# Side-chain edits in a minibinder for a Gallibacterium MPN domain protein

The binder covered a surface of the Gallibacterium MPN domain-containing protein formed by two helical stretches and the loops that follow them. Leucine, isoleucine and phenylalanine side chains lay there alongside charged and polar ones.

Target sequence: MNLTTEQKLTINNALTCLEQLMESSPLYQINAPEFTSPALATDYCRLKIGAETREVVLVLFLSNQHKLLCADIMFKGIINQASISPRDIIKKALEVNTAAIIIAHNHPSGDVTPSNADFTITKKLKAACELFDIRLLDHLVVSMKEAYSFAEHNDMA

Starting binder, 74 residues in four helices: SPSLEEDLRLYRELVEKYGGIAARIQRRQARHIRRLKREGLSSEEIERRAIALLRELGFPEEFEAVVRLVLPRV

Backbone model:
Amino acid sequence: MNLTTEQKLTINNALTCLEQLMESSPLYQINAPEFTSPALATDYCRLKIGAETREVVLVLFLSNQHKLLCADIMFKGIINQASISPRDIIKKALEVNTAAIIIAHNHPSGDVTPSNADFTITKKLKAACELFDIRLLDHLVVSMKEAYSFAEHNDMA
Amino acid sequence: SPSLEEDLRLYRELVEKYGGIAARIQRRQARHIRRLKREGLSSEEIERRAIALLRELGFPEEFEAVVRLVLPRV
């Protein structure tokens, strides 16, 4: 489904408002979504970015119990080693005291096959996370209808 | 080759930049280093791997100083 620019703006504004509510309320921190399965994380990421018309990178920062501490769209544009900064992701993770991360990006084409660049950045980010005792749980490539999980394909090596 | 005095100066810069989060950085790196020592890696190899990775990823020198300061204490 191709959303109009106005529809995407409306959805983004609603998600921004919800995120501001979650960040400002201790109750939302206590009752934040818990990602107990790959399917829950996948559905969340598809809702958040699956309709984006350009590639964006969503990072989920999680507690030890896999509760969502923060969800942030940190990169926009073509995904490659230069466009994703493990340092910036680690900085945010430390600021919110993250135990685990899920990273996701969309393919506007609808084809969720990971690129070579996706594999390279996953390996680099995993190593960076380990240095700071942060677990990179998965890398998800999403569209409106499909998803590819590195973890489910044993590609998190 | 950095001296202890230089590493302490760099750690102070980390604290200035990150404030109270600096203790989290130190504790998390200590847990990682402790794990690697339990796996049998030498202090020299742990330091070499950590510093090489930090430099490859473009982290400031303050993060390297934390590795060197923590390593002998765990």
């Amino acid at each position: 489904m191709n959303l109009t620019t106005e529809q995407k703006l409306t959805i983004n504004n609603a998600l921004t408002c919800l995120e501001q509510l979650m960040e400002s309320s201790p109750l939302y921190q206590i009752n934040a979504p818990e990602f107990t399965s790959p399917a829950l994380a996948t559905d969340y990421c598809r809702l958040k970015i699956g309709a984006e018309t350009r590639e964006v990178v969503l990072v989920l920062f999680l507690s030890n119990q896999h509760k969502l501490l923060c969800a942030d769209i940190m990169f926009k544009g073509i995904i490659n080693q230069a466009s994703i900064s493990p340092r910036d992701i680690i900085k945010k993770a430390l600021e919110v005291n993250t135990a685990a991360i899920i990273i996701a990006h969309n393919h506007p084409s609808g084809d969720v096959t990971p690129s070579n660049a996706d594999f390279t950045i996953t390996k680099k980010l995993k190593a960076a996370c380990e240095l700071f005792d942060i677990r990179l749980l998965d890398h998800l490539v999403v569209s409106m209808k499909e998803a590819y999980s590195f973890a489910e394909h044993n590609d998190m090596a | 080759s950095p001296s202890l005095e230089e590493d302490l100066r760099l750690y102070r810069e980390l604290v200035e930049k990150y404030g109270g989060i600096a203790a989290r950085i130190q504790r998390r790196q200590a847990r990682h280093i402790r794990r690697l020592k339990r796996e049998g890696l030498s202090s020299e190899e742990i330091e070499r791997r950590a510093i090489a990775l930090l430099r490859e990823l473009g982290f400031p020198e303050e993060f390297e100083a934390v590795v060197r300061l923590v390593l002998p204490r765990v």

All structures and effects on binding described here were computed from modelled complexes, not measured. At each step, a script edited the best design so far, called the template. Every edit was in the binder, and residues numbered above 74 belong to the target.

## 1. Q29I

Gln29, in the binder's second helix, rested against the target's Phe132. Isoleucine here was predicted to impair binding severely, and the edit was dropped. No reliable bound arrangement emerged. A side chain that branches close to the backbone may have fitted this helical site poorly.

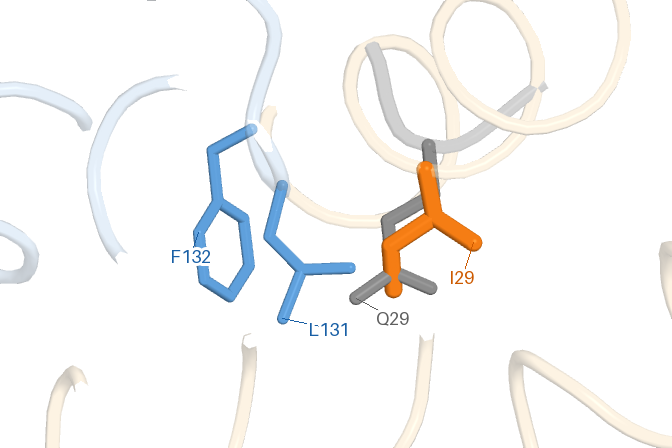
Q29I overlaid on the template's pose near target Leu131 and Phe132, with the old side chain gray, the new one orange and target residues blue. These views use one predicted model apiece and draw its polar contacts as dashes; the text counts only contacts that most of the models share.

## 2. I21H + F63V

Ile21 in helix 2 touched target Leu94 and Glu95, while Phe63 in helix 4 met Phe132. The variant was expected to be a much weaker binder and could not be placed with confidence. Either a more polar residue at 21 or a smaller one at 63 could have thinned the hydrophobic contact.

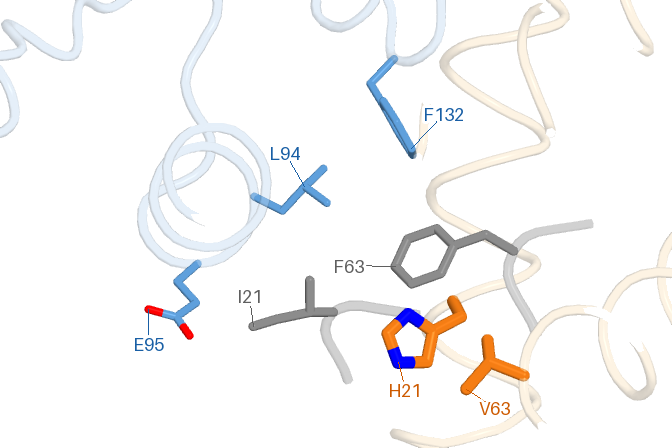
I21H + F63V on the template's pose, beside target Leu94, Glu95 and Phe132.

## 3. L57F

Leu57 in helix 3 lay against target Pro86 and Ala128. Phenylalanine was predicted to improve binding, and this design became the template. The ring kept both contacts and also reached Lys124, probably because its broader face could cover part of that lysine's hydrocarbon chain.

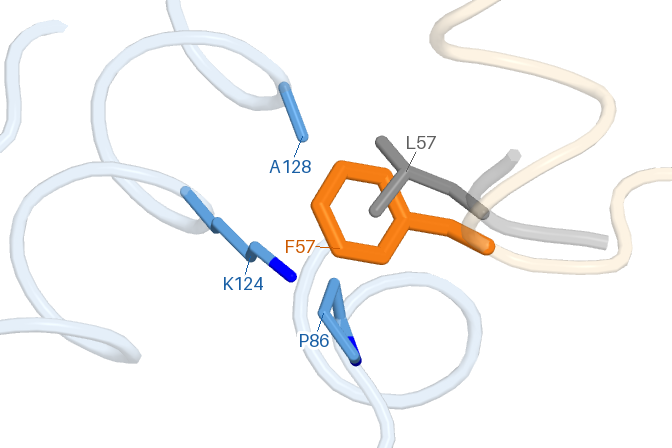
L57F among target Pro86, Lys124 and Ala128.

## 4. R24Y + R28M + L54I

Arg24 hydrogen-bonded to the target backbone at Leu94 and Glu95. Arg28, a turn further along helix 2, bonded to Asn97 and the backbone of Thr98, Phe132 and Asp133. Leu54 in helix 3 touched Leu131 and Phe132. Together, the edits were predicted to be very harmful, leaving no dependable pose. Methionine cannot reproduce arginine's hydrogen bonds, but its share of the loss was not isolated.

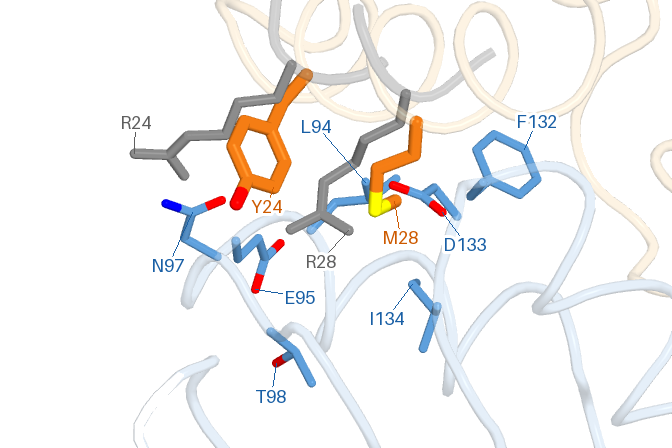
R24Y + R28M on the template's pose, near target Leu94, Asn97, Phe132 and Asp133.

## 5. R73A

Arg73, near the end of helix 4, had no lasting contact with the target. Alanine was predicted to impair binding and was not kept. It made no steady contact either, so the interface did not explain the result.

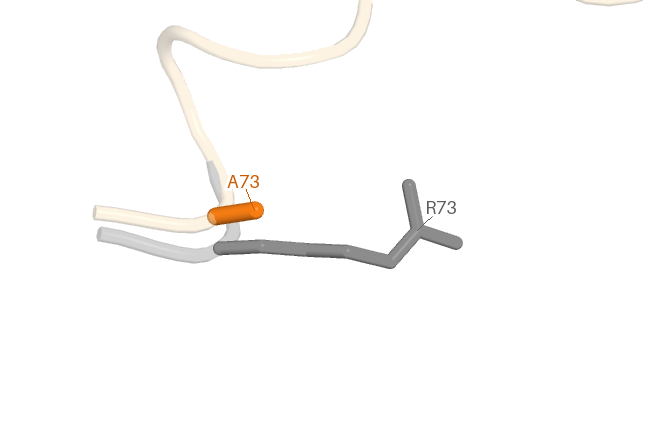
R73A, with no target residue close enough to draw.

## 6. I25A

Ile25 in helix 2 bridged target Leu94 and Phe132. The alanine variant was expected to be a weaker binder. It retained Phe132 but lost Leu94, suggesting that a methyl group was too short to span these hydrophobic residues.

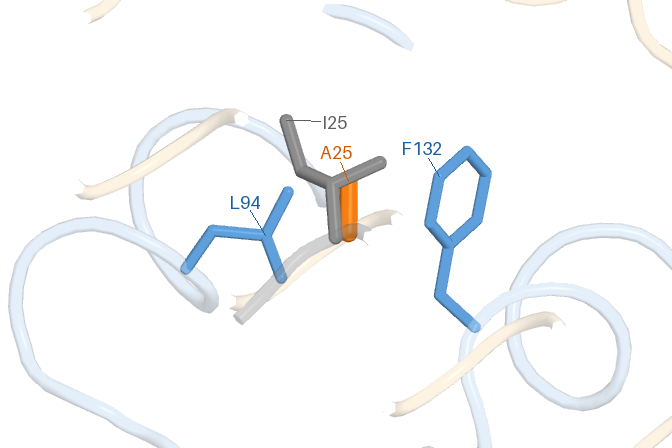
I25A beside target Leu94 and Phe132.

## 7. I25D + F63Y

Ile25 and Phe63 both contacted target Phe132, and Ile25 also met Leu94. This pair of edits was predicted to impair binding greatly, and the binder's placement became uncertain. Burying a carboxylate against nonpolar side chains was a likely cost, although the tyrosine hydroxyl may have contributed.

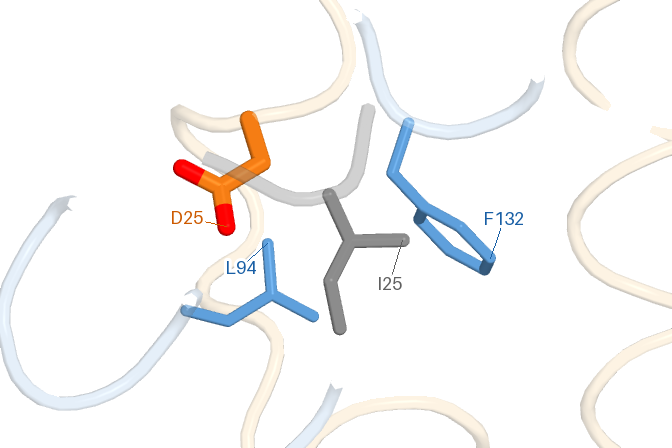
I25D on the template's pose, next to target Leu94 and Phe132.

## 8. R24N + E61V

Arg24 leaned on target Asn97 while bonding to the backbone of Leu94 and Glu95; Glu61 in helix 4 had no steady target partner. The edits were predicted to be helpful, and both entered the template. Asn24 exchanged the backbone bonds for a hydrogen bond to Asn97, and Val61 made no regular contact. Elsewhere, binder Arg31 settled against Asp133 and Ile21 lost touch with Leu94. The amide pairing may have suited this polar edge, though neither edit was tested alone.

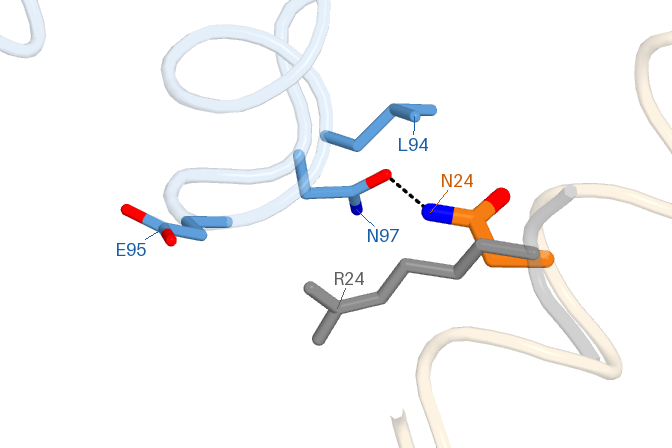
R24N with target Leu94, Glu95 and Asn97.

## 9. R28G + Q29M

Arg28 linked the target loops around Asn97 and Asp133, and Gln29 touched Phe132. A far weaker binder was expected from this step, which gave no trustworthy complex. Glycine removed the side chain that bonded to those loops and may also have loosened helix 2.

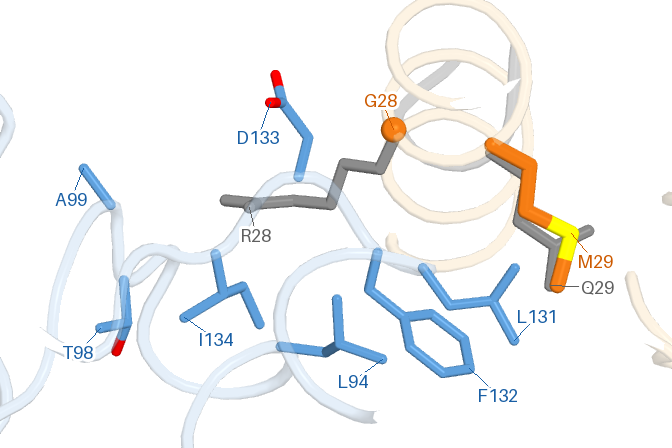
R28G + Q29M near target Thr98, Leu131, Phe132 and Asp133.

## 10. L8E + Q29M + H32N

Leu8 in helix 1 made no steady target contact, and Gln29 met Phe132. His32 in helix 2 lay on target Glu130 and Leu131, bonding to the backbone of Glu130. The combination was predicted to improve binding and became the template. Met29 touched both Leu131 and Phe132, Asn32 kept the packing without the hydrogen bond, and Glu8 remained off the interface. Flexible, unbranched methionine plausibly fitted where isoleucine had not, but the gain could only be assigned to the edits together.

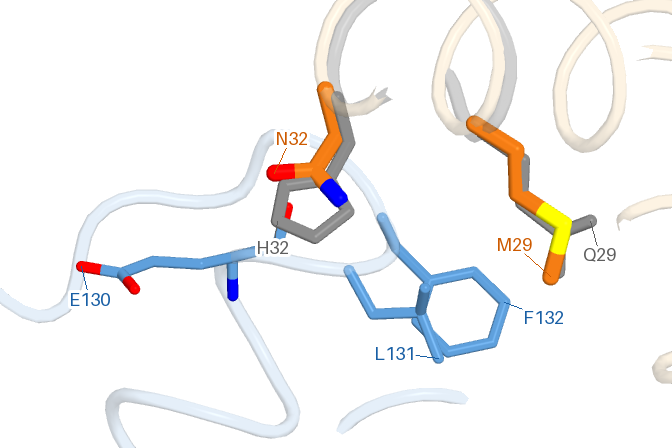
Q29M + H32N against target Glu130, Leu131 and Phe132.

## 11. R28H + N32H

Arg28 still tied the target loops together, and Asn32 rested on Glu130 and Leu131. Histidine at both positions was predicted to be highly harmful, with no convincing pose. Earlier templates had accommodated His32, so the likelier cause was that His28 could not match arginine's reach.

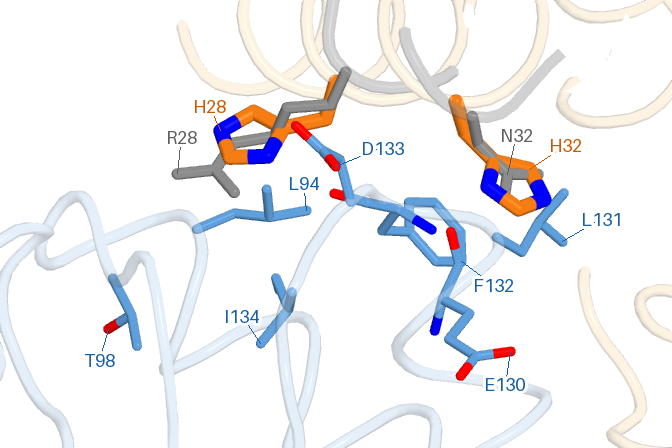
R28H + N32H near target Thr98, Glu130, Leu131 and Asp133.

## 12. R28D + L53F + L54G

Besides the loop-binding Arg28, this step changed Leu53, which touched target Ala127, and Leu54, which covered Leu131 and Phe132. It was predicted to impair binding sharply, and new contacts could not be assigned. Aspartate may have been repelled by Asp133 and nearby carbonyls, while the other edits may have disturbed the packing of helix 3.

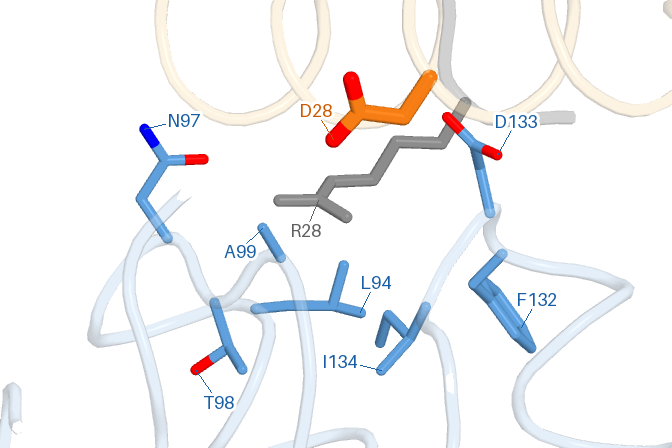
R28D on the template's pose, facing target Asn97, Thr98, Phe132 and Asp133.

## 13. I25L + A50V + L54K

Ile25 touched target Leu94 and Phe132, Ala50 in helix 3 grazed Leu131, and Leu54 met Leu131 and Phe132. The variant was expected to bind much more weakly, and its position was unresolved. Lysine's charge on a hydrophobic patch was one plausible cause, and crowding at 25 or 50 another.

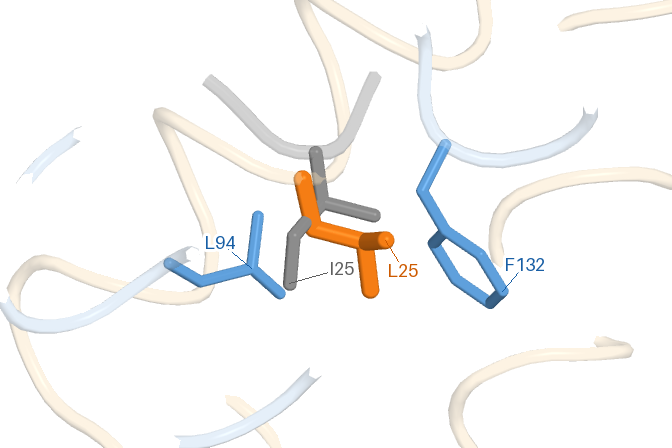
I25L beside target Leu94 and Phe132.

## 14. I25A + R28G

Ile25 spanned target Leu94 and Phe132, while Arg28 bonded to the adjoining loops. Shortening both was predicted to be roughly harmless, and the template was retained. Ala25 kept Phe132, and Gly28 only brushed Leu131, Phe132 and Asp133. Binder Tyr18 and Ile21 gained contact with Lys91, and Ile21 regained Leu94, whereas Asn24 lost its bond to Asn97 and Leu54 left Phe132. The smaller residues may have let the binder settle differently, offsetting the losses that steps 6 and 9 would have suggested.

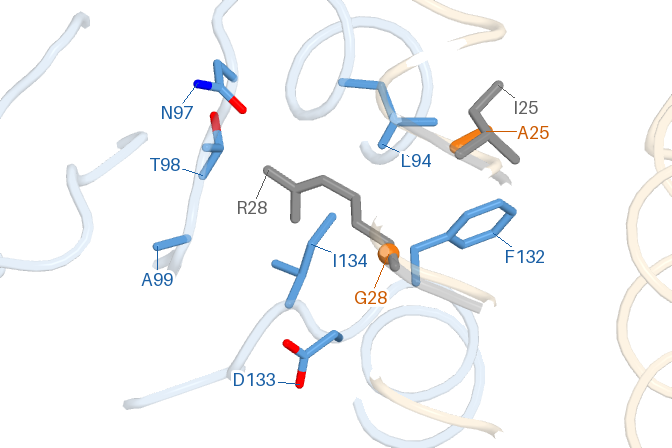
I25A + R28G near target Leu94, Asn97, Phe132 and Asp133.

## 15. N32H + A50L

Asn32 contacted target Glu130 and Leu131, and Ala50 scarcely reached Leu131. The edits were predicted to be harmful. His32 recovered the backbone bond to Glu130 and Leu50 pressed on Leu131, but binder Leu54 lost Phe132. Added bulk may have eased helix 3 away from that ring.

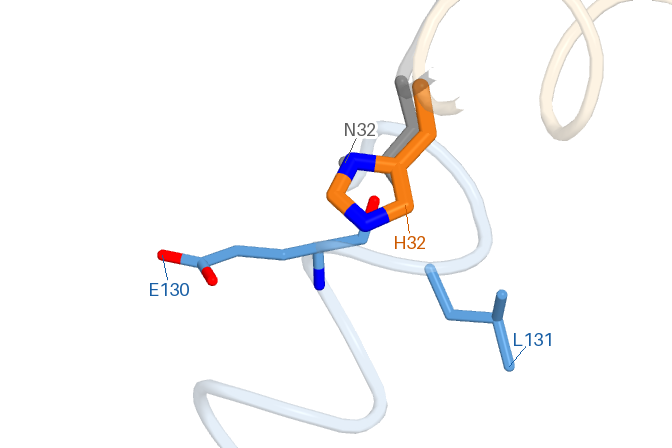
N32H with target Glu130 and Leu131.

## 16. N32A + L54V

Asn32 and Leu54 shared target Leu131, and also touched Glu130 and Phe132, respectively. Trimming both was predicted to impair binding heavily, and no well-defined complex resulted. The shorter side chains probably left this patch poorly covered.

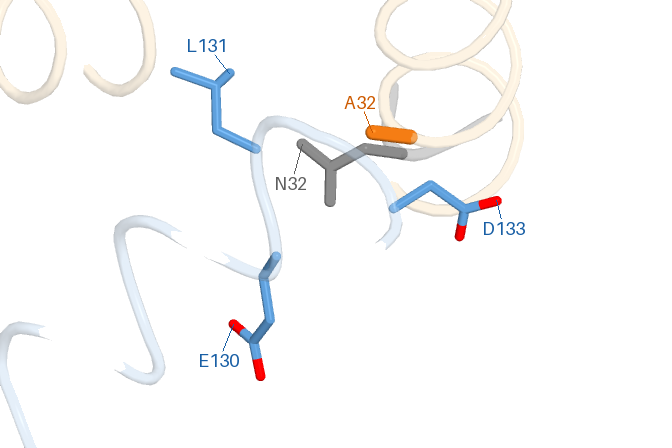
N32A near target Glu130, Leu131 and Asp133.

## 17. I21V + I25F + L54Q

Ile21 lay against target Glu95, Ile25 against Leu94 and Phe132, and Leu54 against Leu131 and Phe132. This variant was expected to be a far weaker binder and lacked a reliable pose. A bulky ring at 25 or a polar amide at 54 could have disrupted packing around Phe132.

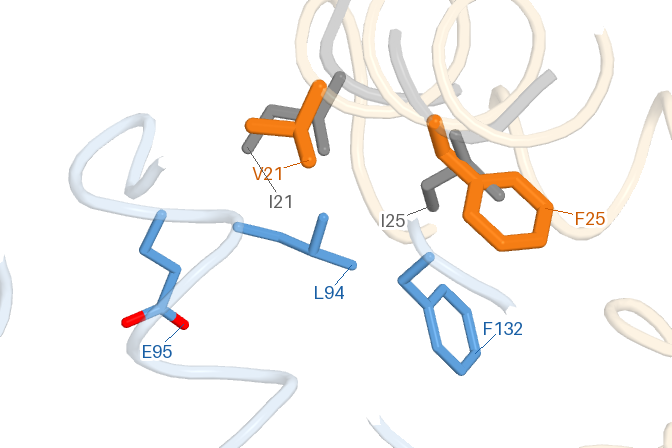
I21V + I25F beside target Leu94, Glu95 and Phe132.

## What the predictions favored

The best design came from step 10 and carried L8E + R24N + Q29M + H32N + L57F + E61V. It was expected to be a much stronger binder than the starting design, and its interface was modelled with confidence.

Final sequence: SPSLEEDERLYRELVEKYGGIAANIQRRMARNIRRLKREGLSSEEIERRAIALLREFGFPVEFEAVVRLVLPRV

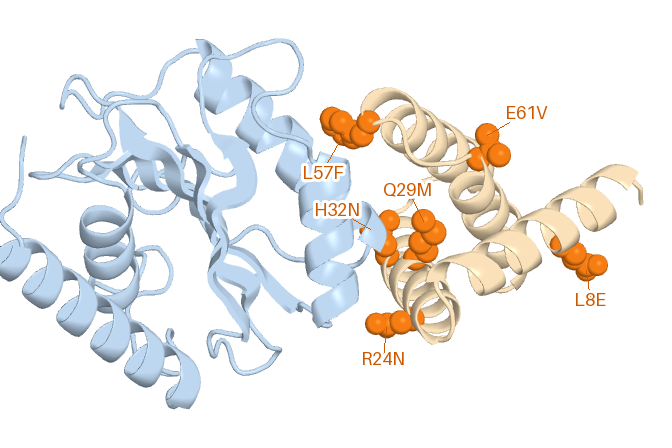
The final complex, with the target pale blue, the binder pale orange and side chains that differ from the start as orange spheres.

The predictions favored a hydrophobic cluster around target Phe132, supplied by binder Ile25, Met29, Leu54, Phe59 and Phe63. Beside it, Leu53 covered Ala127, and an aromatic ring at 57, the only gain isolated by a single edit, reached Pro86, Lys124 and Ala128. Polar groups suited the rim: binder Asn24 and Arg28 bonded to Asn97, Arg31 and Glu56 formed salt bridges with Asp133 and Lys124, respectively, and the Gly58 backbone bonded to Arg87.

The predictions argued against isoleucine at 29 and against alanine alone at 25 or 73. Every replacement of Leu54 or Phe63 fared badly, though always alongside other edits. Arg28 was generally best kept for its bonds to the target loops, its loss being tolerated only as glycine paired with Ala25. Overall, the favored binder covered Leu131 and Phe132 with well-fitting nonpolar side chains and kept its charges at the edge of that patch.